Substitutions in a nanobody directed at a cyprinid CARD domain

The site on this CARD domain-containing protein from Cyprininae posed a problem of mixed chemistry. Its helices presented tryptophan, tyrosine and methionine side chains among acidic, basic and neutral polar ones, so a binder had to cover nonpolar surface while accommodating the charges beside it. The starting binder was a 125-residue nanobody (VHH), numbered here sequentially along its chain rather than by an antibody scheme. All structures were modeled, and every statement about binding is a prediction from those modeled interfaces, not a measurement.

Target sequence: VNKNQGKKDLKIQKYVEFVDTHYEALLQRVTSVMPITDKLYESKKLTWEAYSKITKATSKKTQMRELLNAVKSGGPAVKSAFYEVLQEIEPDVIQELEGKARLGKQIKKAIYLNLMHFQL

Starting nanobody sequence: QVQLQESGGGLVQAGGSLRLSCAASGHSISDYSVGWFRQAPGKEREFVGAISQYGGDTSYADSVKDRFTISRDNAKNTVYLEMNNLKPEDTAVYYCAASRFMLQFLRKPEFYMYWGQGTQVTVSS

Folding the sequences together gives this model.
Amino acid sequence: VNKNQGKKDLKIQKYVEFVDTHYEALLQRVTSVMPITDKLYESKKLTWEAYSKITKATSKKTQMRELLNAVKSGGPAVKSAFYEVLQEIEPDVIQELEGKARLGKQIKKAIYLNLMHFQL
Amino acid sequence: QVQLQESGGGLVQAGGSLRLSCAASGHSISDYSVGWFRQAPGKEREFVGAISQYGGDTSYADSVKDRFTISRDNAKNTVYLEMNNLKPEDTAVYYCAASRFMLQFLRKPEFYMYWGQGTQVTVSS
């Protein structure tokens, strides 16, 4: 229908898959929880209730868990906003997680091709 | 739970200077925005100023703007209130408080989760 719709759908799917795929790693790796939370609230991606709950949490781990739970339940637009804000604030986290995933696939492919070579 | 303790209050002559300290324990002050409030006898507690958790941004009440400066030293787990050109109307008990809300909410005491015990500042004429 729209000639750019296919590219936007793939980009949105990537962002949604990133959050769901890396949920546990994000829980452990993200340190700038409140800067991310503030930007999401200012762009209306978090309700007041979610923002207040994250802000009032007693530890960074609980804050990050509450943030990720709000992002996960917020749907594709919220997950996409989270990815963009994370890229702005902690780009090294995204680079590491996406780099490790891509490297892992390349290593598995190389091992598989090497095994086929020896069997032939 | 962060615990806050103010210090550095005392008696000072008008035109003088004083530095208050807000020392945190139990948790890192770097995880909090910090606000200063004051309460004079017979008056309601009023906002003095605040420093954001990150970015170093500050906000001040008009009555103290350009005379008071808030700074943060995360290595010492302490936030400071430098008060210059003090006036008798600055006489009050000064409280520090901690919050994780962003700066735009920090003029109101209901957005602070933890409070210190207060330190007296008396400015004689």
């Amino acid at each position: 229908v729209n000639k750019n719709q296919g590219k936007k759908d793939l980009k949105i799917q990537k962002y949604v898959e990133f959050v769901d795929t890396h949920y546990e790693a994000l829980l452990q790796r993200v340190t700038s929880v409140m800067p991310i939370t503030d930007k999401l609230y200012e762009s209306k991606k978090l309700t007041w209730e979610a923002y207040s709950k994250i802000t009032k949490a007693t530890s960074k781990k609980t804050q990050m868990r509450e943030l990720l739970n709000a992002v996960k339940s917020g749907g594709p637009a919220v997950k996409s906003a989270f990815y963009e804000v994370l890229q702005e604030i902690e780009p090294d986290v995204i680079q590491e997680l996406e780099g490790k995933a891509r490297l892992g696939k390349q290593i598995k492919k190389a091992i598989y091709l090497n095994l086929m070579h020896f069997q032939l | 739970q962060v615990q806050l303790q103010e210090s550095g209050g005392g008696l000072v002559q008008a035109g003088g200077s004083l530095r208050l300290s807000c020392a945190a324990s139990g948790h890192s002050i770097s995880d909090y925005s910090v606000g200063w409030f004051r309460q004079a006898p017979g008056k309601e507690r009023e906002f003095v100023g605040a420093i954001s958790q990150y970015g170093g941004d500050t906000s001040y009440a008009d009555s103290v703007k350009d005379r008071f400066t808030i700074s943060r030293d995360n290595a010492k787990n302490t936030v400071y209130l430098e008060m210059n050109n003090l006036k008798p109307e600055d006489t009050a008990v000064y409280y520090c408080a901690a919050s994780r809300f962003m700066l735009q909410f920090l003029r109101k005491p209901e957005f602070y989760m933890y409070w210190g015990q207060g330190t007296q500042v008396t400015v004689s004429s």

In the starting model, the binder's CDR3 loop lay across target Trp48, Tyr51 and their neighbors, CDR2 met target Met34, Pro35 and Asp38, and Asp31 in CDR1 formed a salt bridge with target Lys60. Each variant was made from the running best and compared with it, and all substitutions were in the binder.

1. Arg100Gln ranked better than the starting design. In CDR3, the arginine had packed against target Thr55 and Gln63 and hydrogen-bonded to the backbone of Ala57. The glutamine instead lay against target Met34 and hydrogen-bonded to Gln63. A shorter, neutral amide may have fitted this spot more easily, and it removed a positive charge from a region containing target lysines. This variant became the running best.

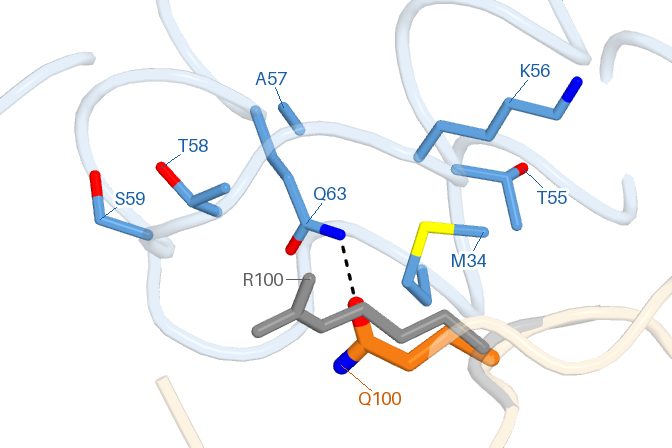
Arg100Gln is shown with the old side chain in gray, the new one in orange and target residues, including Met34, Thr55, Ala57 and Gln63, in blue. These views use one predicted model apiece and draw its polar contacts as dashes; some don't hold up in repeat predictions, and the text doesn't count them.

2. Gln100Arg/Gln104Glu was predicted to bind far more weakly. The restored arginine contacted target Met34, Thr55, Gln63 and the Ala57 backbone, but lacked glutamine's hydrogen bond to Gln63. Position 104, also in CDR3, had no persistent target contact with either residue. Elsewhere, binder Phe105 and Met113 gained packing, while binder Tyr54 stopped packing against target Asp38. The reversal at position 100 probably contributed, though the share due to the new negative charge could not be separated. Neither substitution was kept.

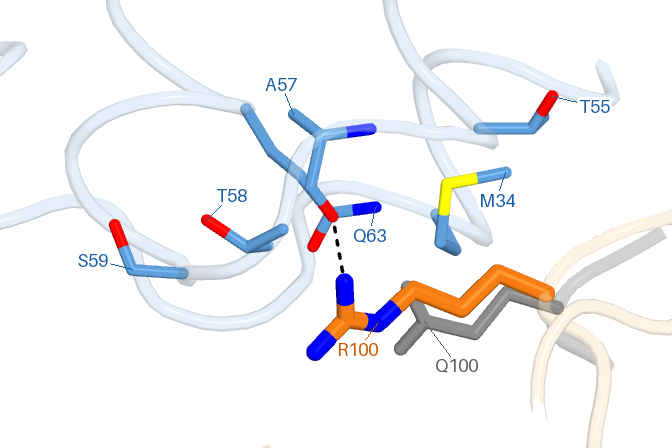
Gln100Arg is shown with target Met34, Thr55, Ala57 and Gln63.

3. Gln100Arg/Met113Leu had lower predicted affinity. This time the arginine hydrogen-bonded to both target Gln63 and the Ala57 backbone, as well as packing on Met34 and Thr55. In CDR3, Met113 had only grazed target Thr55, whereas the leucine rested against Lys56. Binder Gln53 gained contact with target Met34, but binder Tyr54 again lost its packing on Asp38. A hydrogen bond to Gln63 was thus not enough to make this pair competitive, and it was set aside.

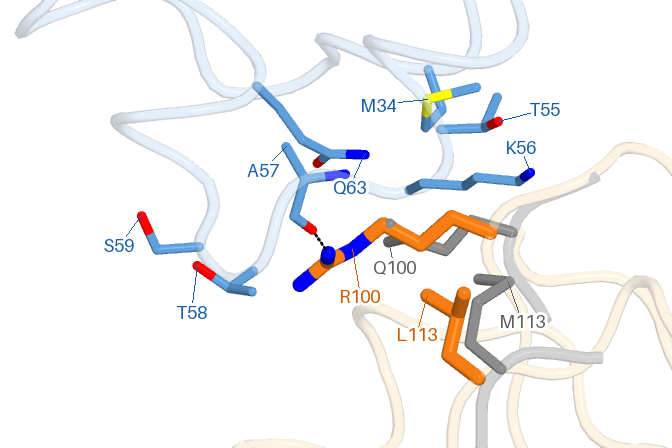
Gln100Arg/Met113Leu is shown with target Met34, Thr55, Lys56, Ala57 and Gln63.

4. Phe105Leu ranked far worse. Both side chains at this CDR3 position packed against target Trp48, so the identity of the partner did not explain the drop. A plausible inference was that a flat aromatic ring covered the tryptophan's indole better than a smaller, branched side chain could. Phenylalanine was retained.

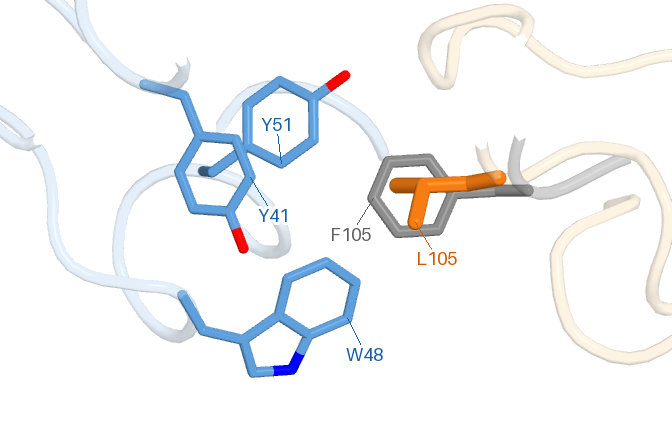
Phe105Leu is shown with target Tyr41, Trp48 and Tyr51.

5. Phe105Tyr left predicted affinity essentially unchanged. The tyrosine preserved the packing on target Trp48, extended it to Tyr51 and added a hydrogen bond to Tyr41. Together with the leucine result, this suggested that the ring was the important feature. The new hydrogen bond may only have repaid the cost of removing the hydroxyl from water. The running best kept Phe105.

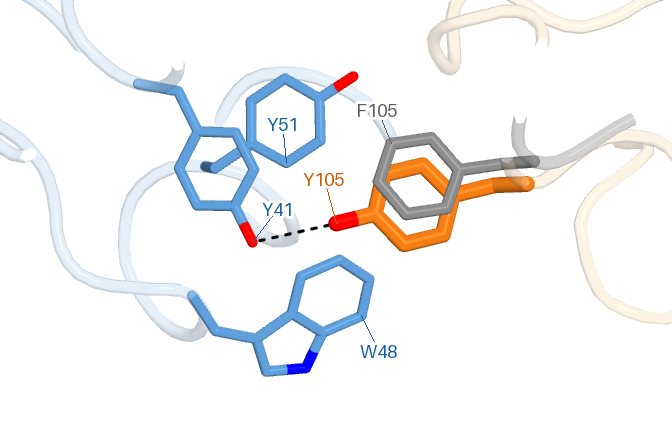
Phe105Tyr is shown with target Tyr41, Trp48 and Tyr51.

6. Tyr54Leu/Phe101Ile was far less likely to bind, by the model. In the running best, Tyr54 in CDR2 packed on target Pro35 and Asp38 and hydrogen-bonded to Asp38 and the Met34 backbone. Phe101 in CDR3 touched target Trp48, Tyr51, Ser52, Thr55 and Lys56. The variant could not be placed reliably on the target, so its own contacts were unknown. Removing two well-connected rings probably weakened both loops' hold, but this variant could not apportion the loss. It was discarded.

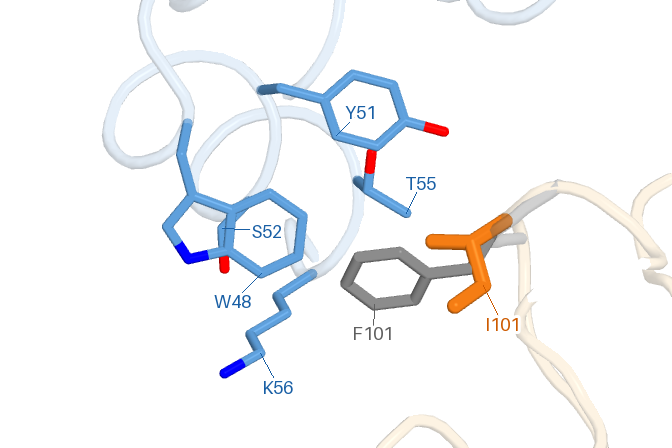
Phe101Ile, with the variant laid onto the earlier design's pose, is shown with target Trp48, Tyr51, Ser52, Thr55 and Lys56.

7. Gln53Arg/Phe111Leu was predicted to bind more tightly. Gln53 in CDR2 had made no lasting target contact, whereas the arginine packed on target Met34 and formed a salt bridge with Asp38. In CDR3, Leu111 maintained the contact that phenylalanine had made with target Trp48. Binder Phe105 gained packing on target Tyr41 and Tyr51, and the salt bridge from binder Asp31 to target Lys60 disappeared. Pairing a positive charge with Asp38 and a reseating of Phe105 were both plausible benefits, though neither substitution was tested alone. Both entered the running best.

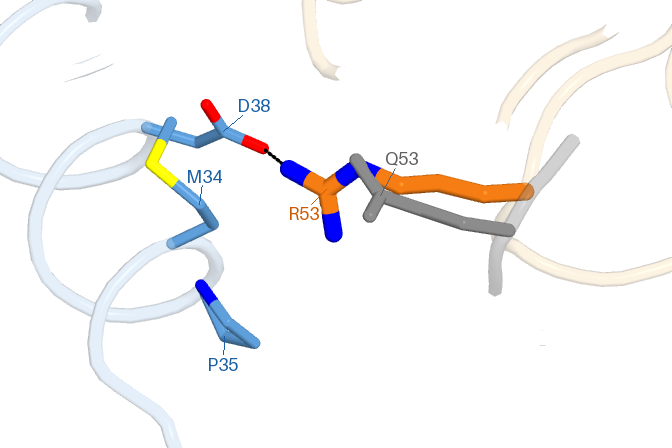
Gln53Arg is shown with target Met34, Pro35 and Asp38.

8. Phe101Met/Met102Lys had much lower predicted affinity. Met101 kept most of the phenylalanine's partners but no longer reached target Lys56. Its CDR3 neighbor Met102 had packed on target Asp38, Tyr41, Glu42 and Tyr51. The lysine gave up Tyr41, formed a salt bridge with Glu42 and kept a backbone hydrogen bond to Tyr51. Binder Tyr54 lost both its hydrogen bond and its packing with target Asp38. Loss of the ring, partial burial of a charge, or both may have outweighed the new ion pair. The pair was dropped.

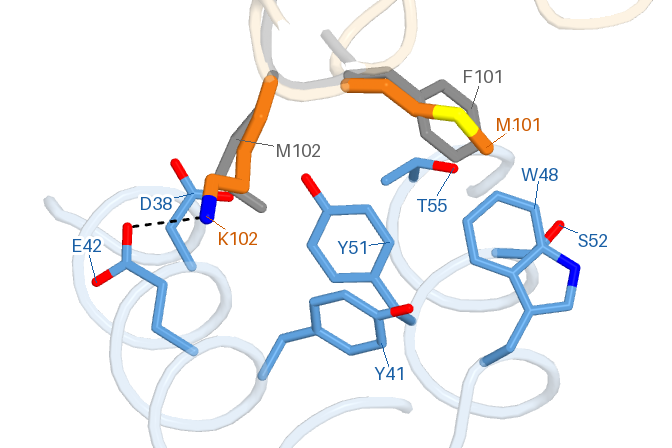
Phe101Met/Met102Lys is shown with target Asp38, Tyr41, Glu42, Trp48, Tyr51 and Thr55.

9. Gly56Asp/Gln100Arg ranked far below the running best. Binder position 56 in CDR2 showed no stable target contact before or after. Arg100 exchanged the hydrogen bond to target Gln63 for one to the Ala57 backbone, and binder Met102 lost its backbone hydrogen bond to target Tyr51. Arginine at position 100 had again accompanied a decline, although replacing a flexible glycine could also have strained CDR2. Neither change was carried forward.

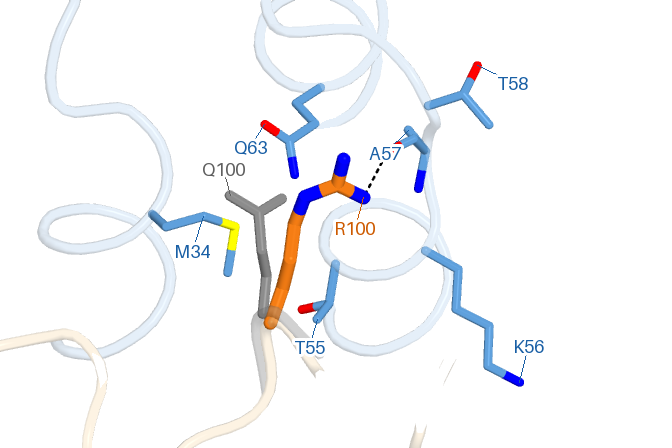
Gln100Arg is shown with target Met34, Thr55, Ala57 and Gln63.

10. Phe101Gln was expected to hurt binding severely. The glutamine packed on target Tyr51 and Thr55 and hydrogen-bonded to Thr55, but lost Trp48, Ser52 and Lys56. Binder Tyr54 also let go of target Asp38. A polar contact apparently could not replace the broad coverage of the ring, and the disturbance seemed to extend to CDR2. Phe101 stayed in place.

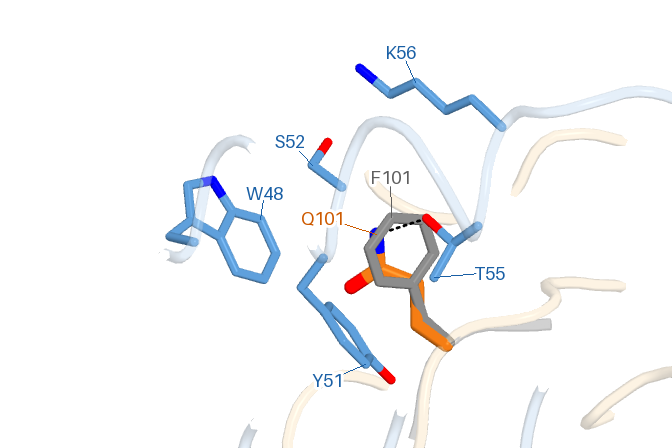
Phe101Gln is shown with target Trp48, Tyr51, Ser52, Thr55 and Lys56.

11. Phe105Val/Leu111Trp made binding much less likely in the model. Phe105 had packed on target Tyr41, Trp48 and Tyr51, and Leu111 on Trp48, but the variant yielded no dependable binding orientation. The result was consistent with a need for a ring at position 105, which extra bulk at 111 failed to make up for and may have aggravated. Both substitutions were rejected.

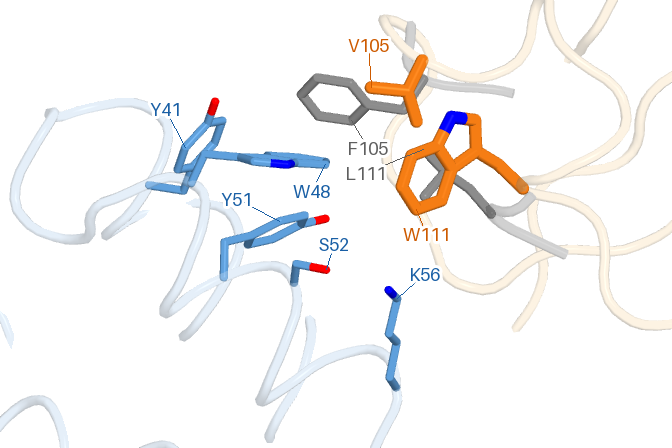
Phe105Val/Leu111Trp is shown with target Tyr41, Trp48 and Tyr51.

12. Gln100Tyr ranked worse. The tyrosine packed against target Met34, Thr55 and Gln63 but did not hydrogen-bond to Gln63. Binder Asp31 regained its salt bridge with target Lys60, while binder Leu111 lost contact with Trp48. Because neutral tyrosine, like arginine, fell short of glutamine, bulk probably mattered here apart from any effect of charge. Gln100 was kept.

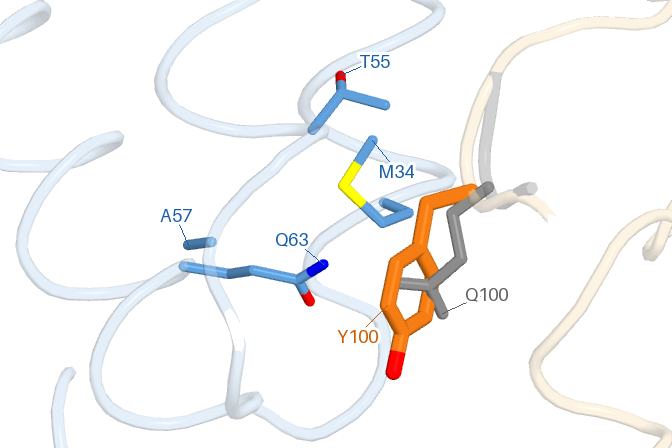
Gln100Tyr is shown with target Met34, Thr55, Ala57 and Gln63.

13. Phe101Ile, now alone, was predicted to bind much more weakly. Isoleucine still touched target Trp48, Tyr51 and Thr55, but not Ser52 or Lys56. Binder Tyr54 lost its interactions with target Asp38, and binder Phe105 lost target Tyr51. Hydrophobicity alone therefore seemed insufficient, and the ring's size and shape probably helped seat the rest of the interface. The running best was unchanged.

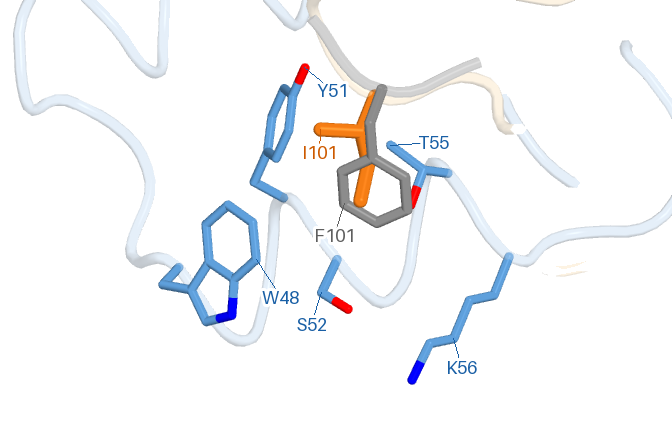
Phe101Ile is shown with target Trp48, Tyr51, Ser52, Thr55 and Lys56.

14. With Tyr54Phe/Phe105Leu, predicted affinity fell sharply. Phenylalanine at position 54 lacked the hydroxyl that could hydrogen-bond to target Asp38, and leucine at 105 removed the ring that had met target Tyr41, Trp48 and Tyr51. The model did not settle on a trustworthy complex. Since Phe105Leu had already caused a large drop by itself, the value of the hydroxyl remained unresolved. The variant was not adopted.

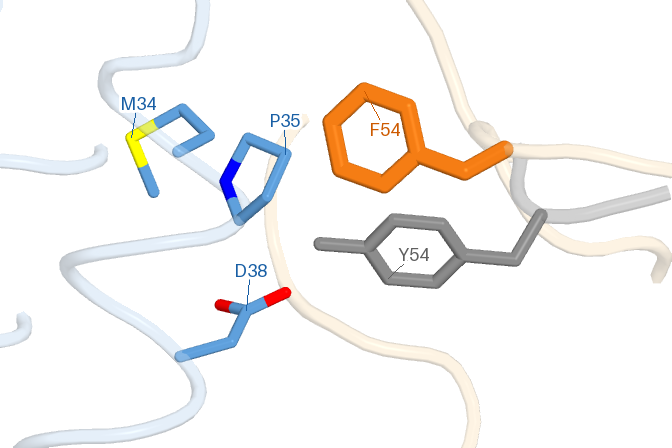
Tyr54Phe is shown with target Met34, Pro35 and Asp38.

15. Asp57Ser ranked about level with the running best. Neither side chain at this CDR2 position made sustained contact with the target, which probably explained why removing the charge mattered so little. The binder retained Asp57.

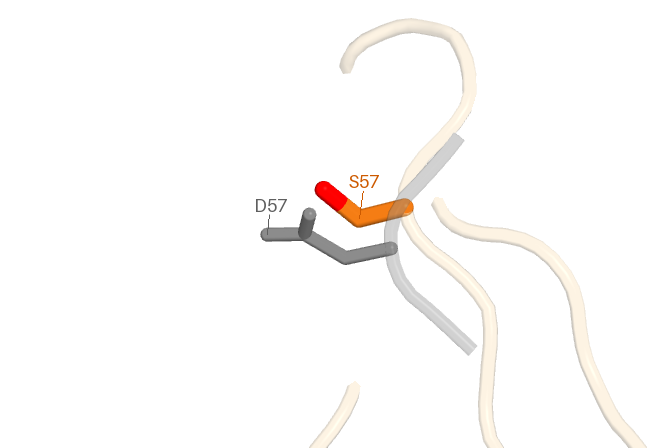
Asp57Ser is shown, with no target residue close enough to be drawn.

16. Ser33Asn/Met102Leu had higher predicted affinity. Position 33 in CDR1 had no consistent target contact with either residue. Leu102 preserved the packing on target Asp38, Glu42 and Tyr51 and the backbone hydrogen bond to Tyr51, but lost Tyr41. Binder Arg53 also ceased to pack on target Met34. The contacts did not explain the gain. A less flexible leucine or indirect loop support from asparagine could have contributed, and both were carried forward.

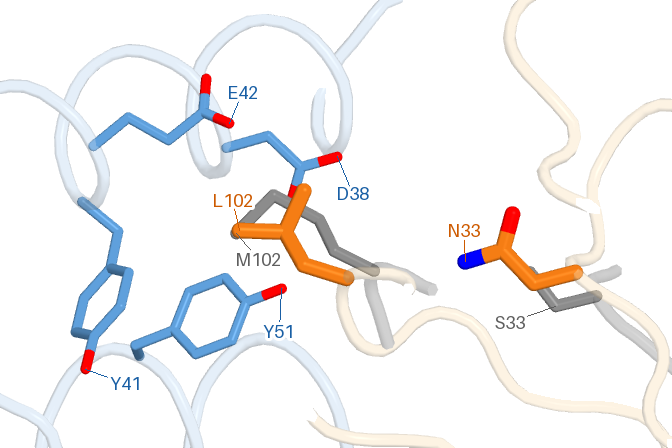
Ser33Asn/Met102Leu is shown with target Asp38, Tyr41, Glu42 and Tyr51.

Variant 16 was the best design overall, carrying Ser33Asn/Gln53Arg/Arg100Gln/Met102Leu/Phe111Leu. It ranked far better than the starting nanobody, and its interface was modeled with confidence.

Final nanobody sequence: QVQLQESGGGLVQAGGSLRLSCAASGHSISDYNVGWFRQAPGKEREFVGAISRYGGDTSYADSVKDRFTISRDNAKNTVYLEMNNLKPEDTAVYYCAASQFLLQFLRKPELYMYWGQGTQVTVSS

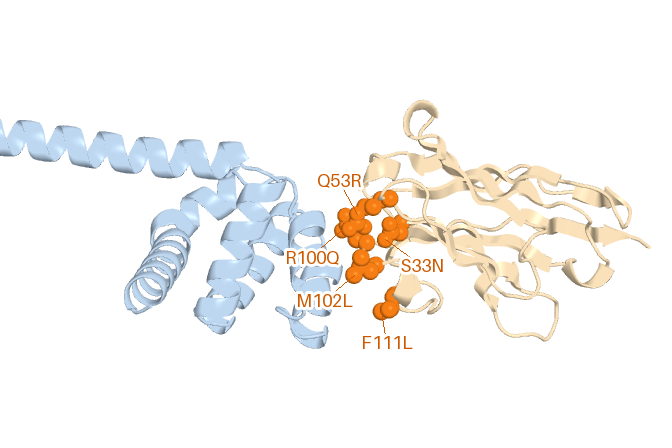
The whole final complex is shown with the target in pale blue, the binder in pale orange and the side chains that differ from the start as orange spheres.

For this target, the predictions favored an aromatic core in CDR3. Binder position 101 was best served by phenylalanine spanning target Trp48 to Lys56, and position 105 by phenylalanine or tyrosine against Tyr41, Trp48 and Tyr51. Around that core, they favored glutamine at binder position 100, beside target Met34 and Gln63, and a nonpolar residue at 102, with its backbone bonded to target Tyr51. In CDR2, the best design engaged target Asp38 through both Arg53 and Tyr54. The support for Arg53, Tyr54 and Leu102, as for Asn33 and Leu111, came only from paired substitutions. The predictions argued against aliphatic replacements for either core ring, glutamine at 101, and arginine or tyrosine at 100. They also cautioned against changes that loosened Tyr54 from target Asp38, a recurring feature of lower-ranked variants, even when new hydrogen bonds or salt bridges formed elsewhere.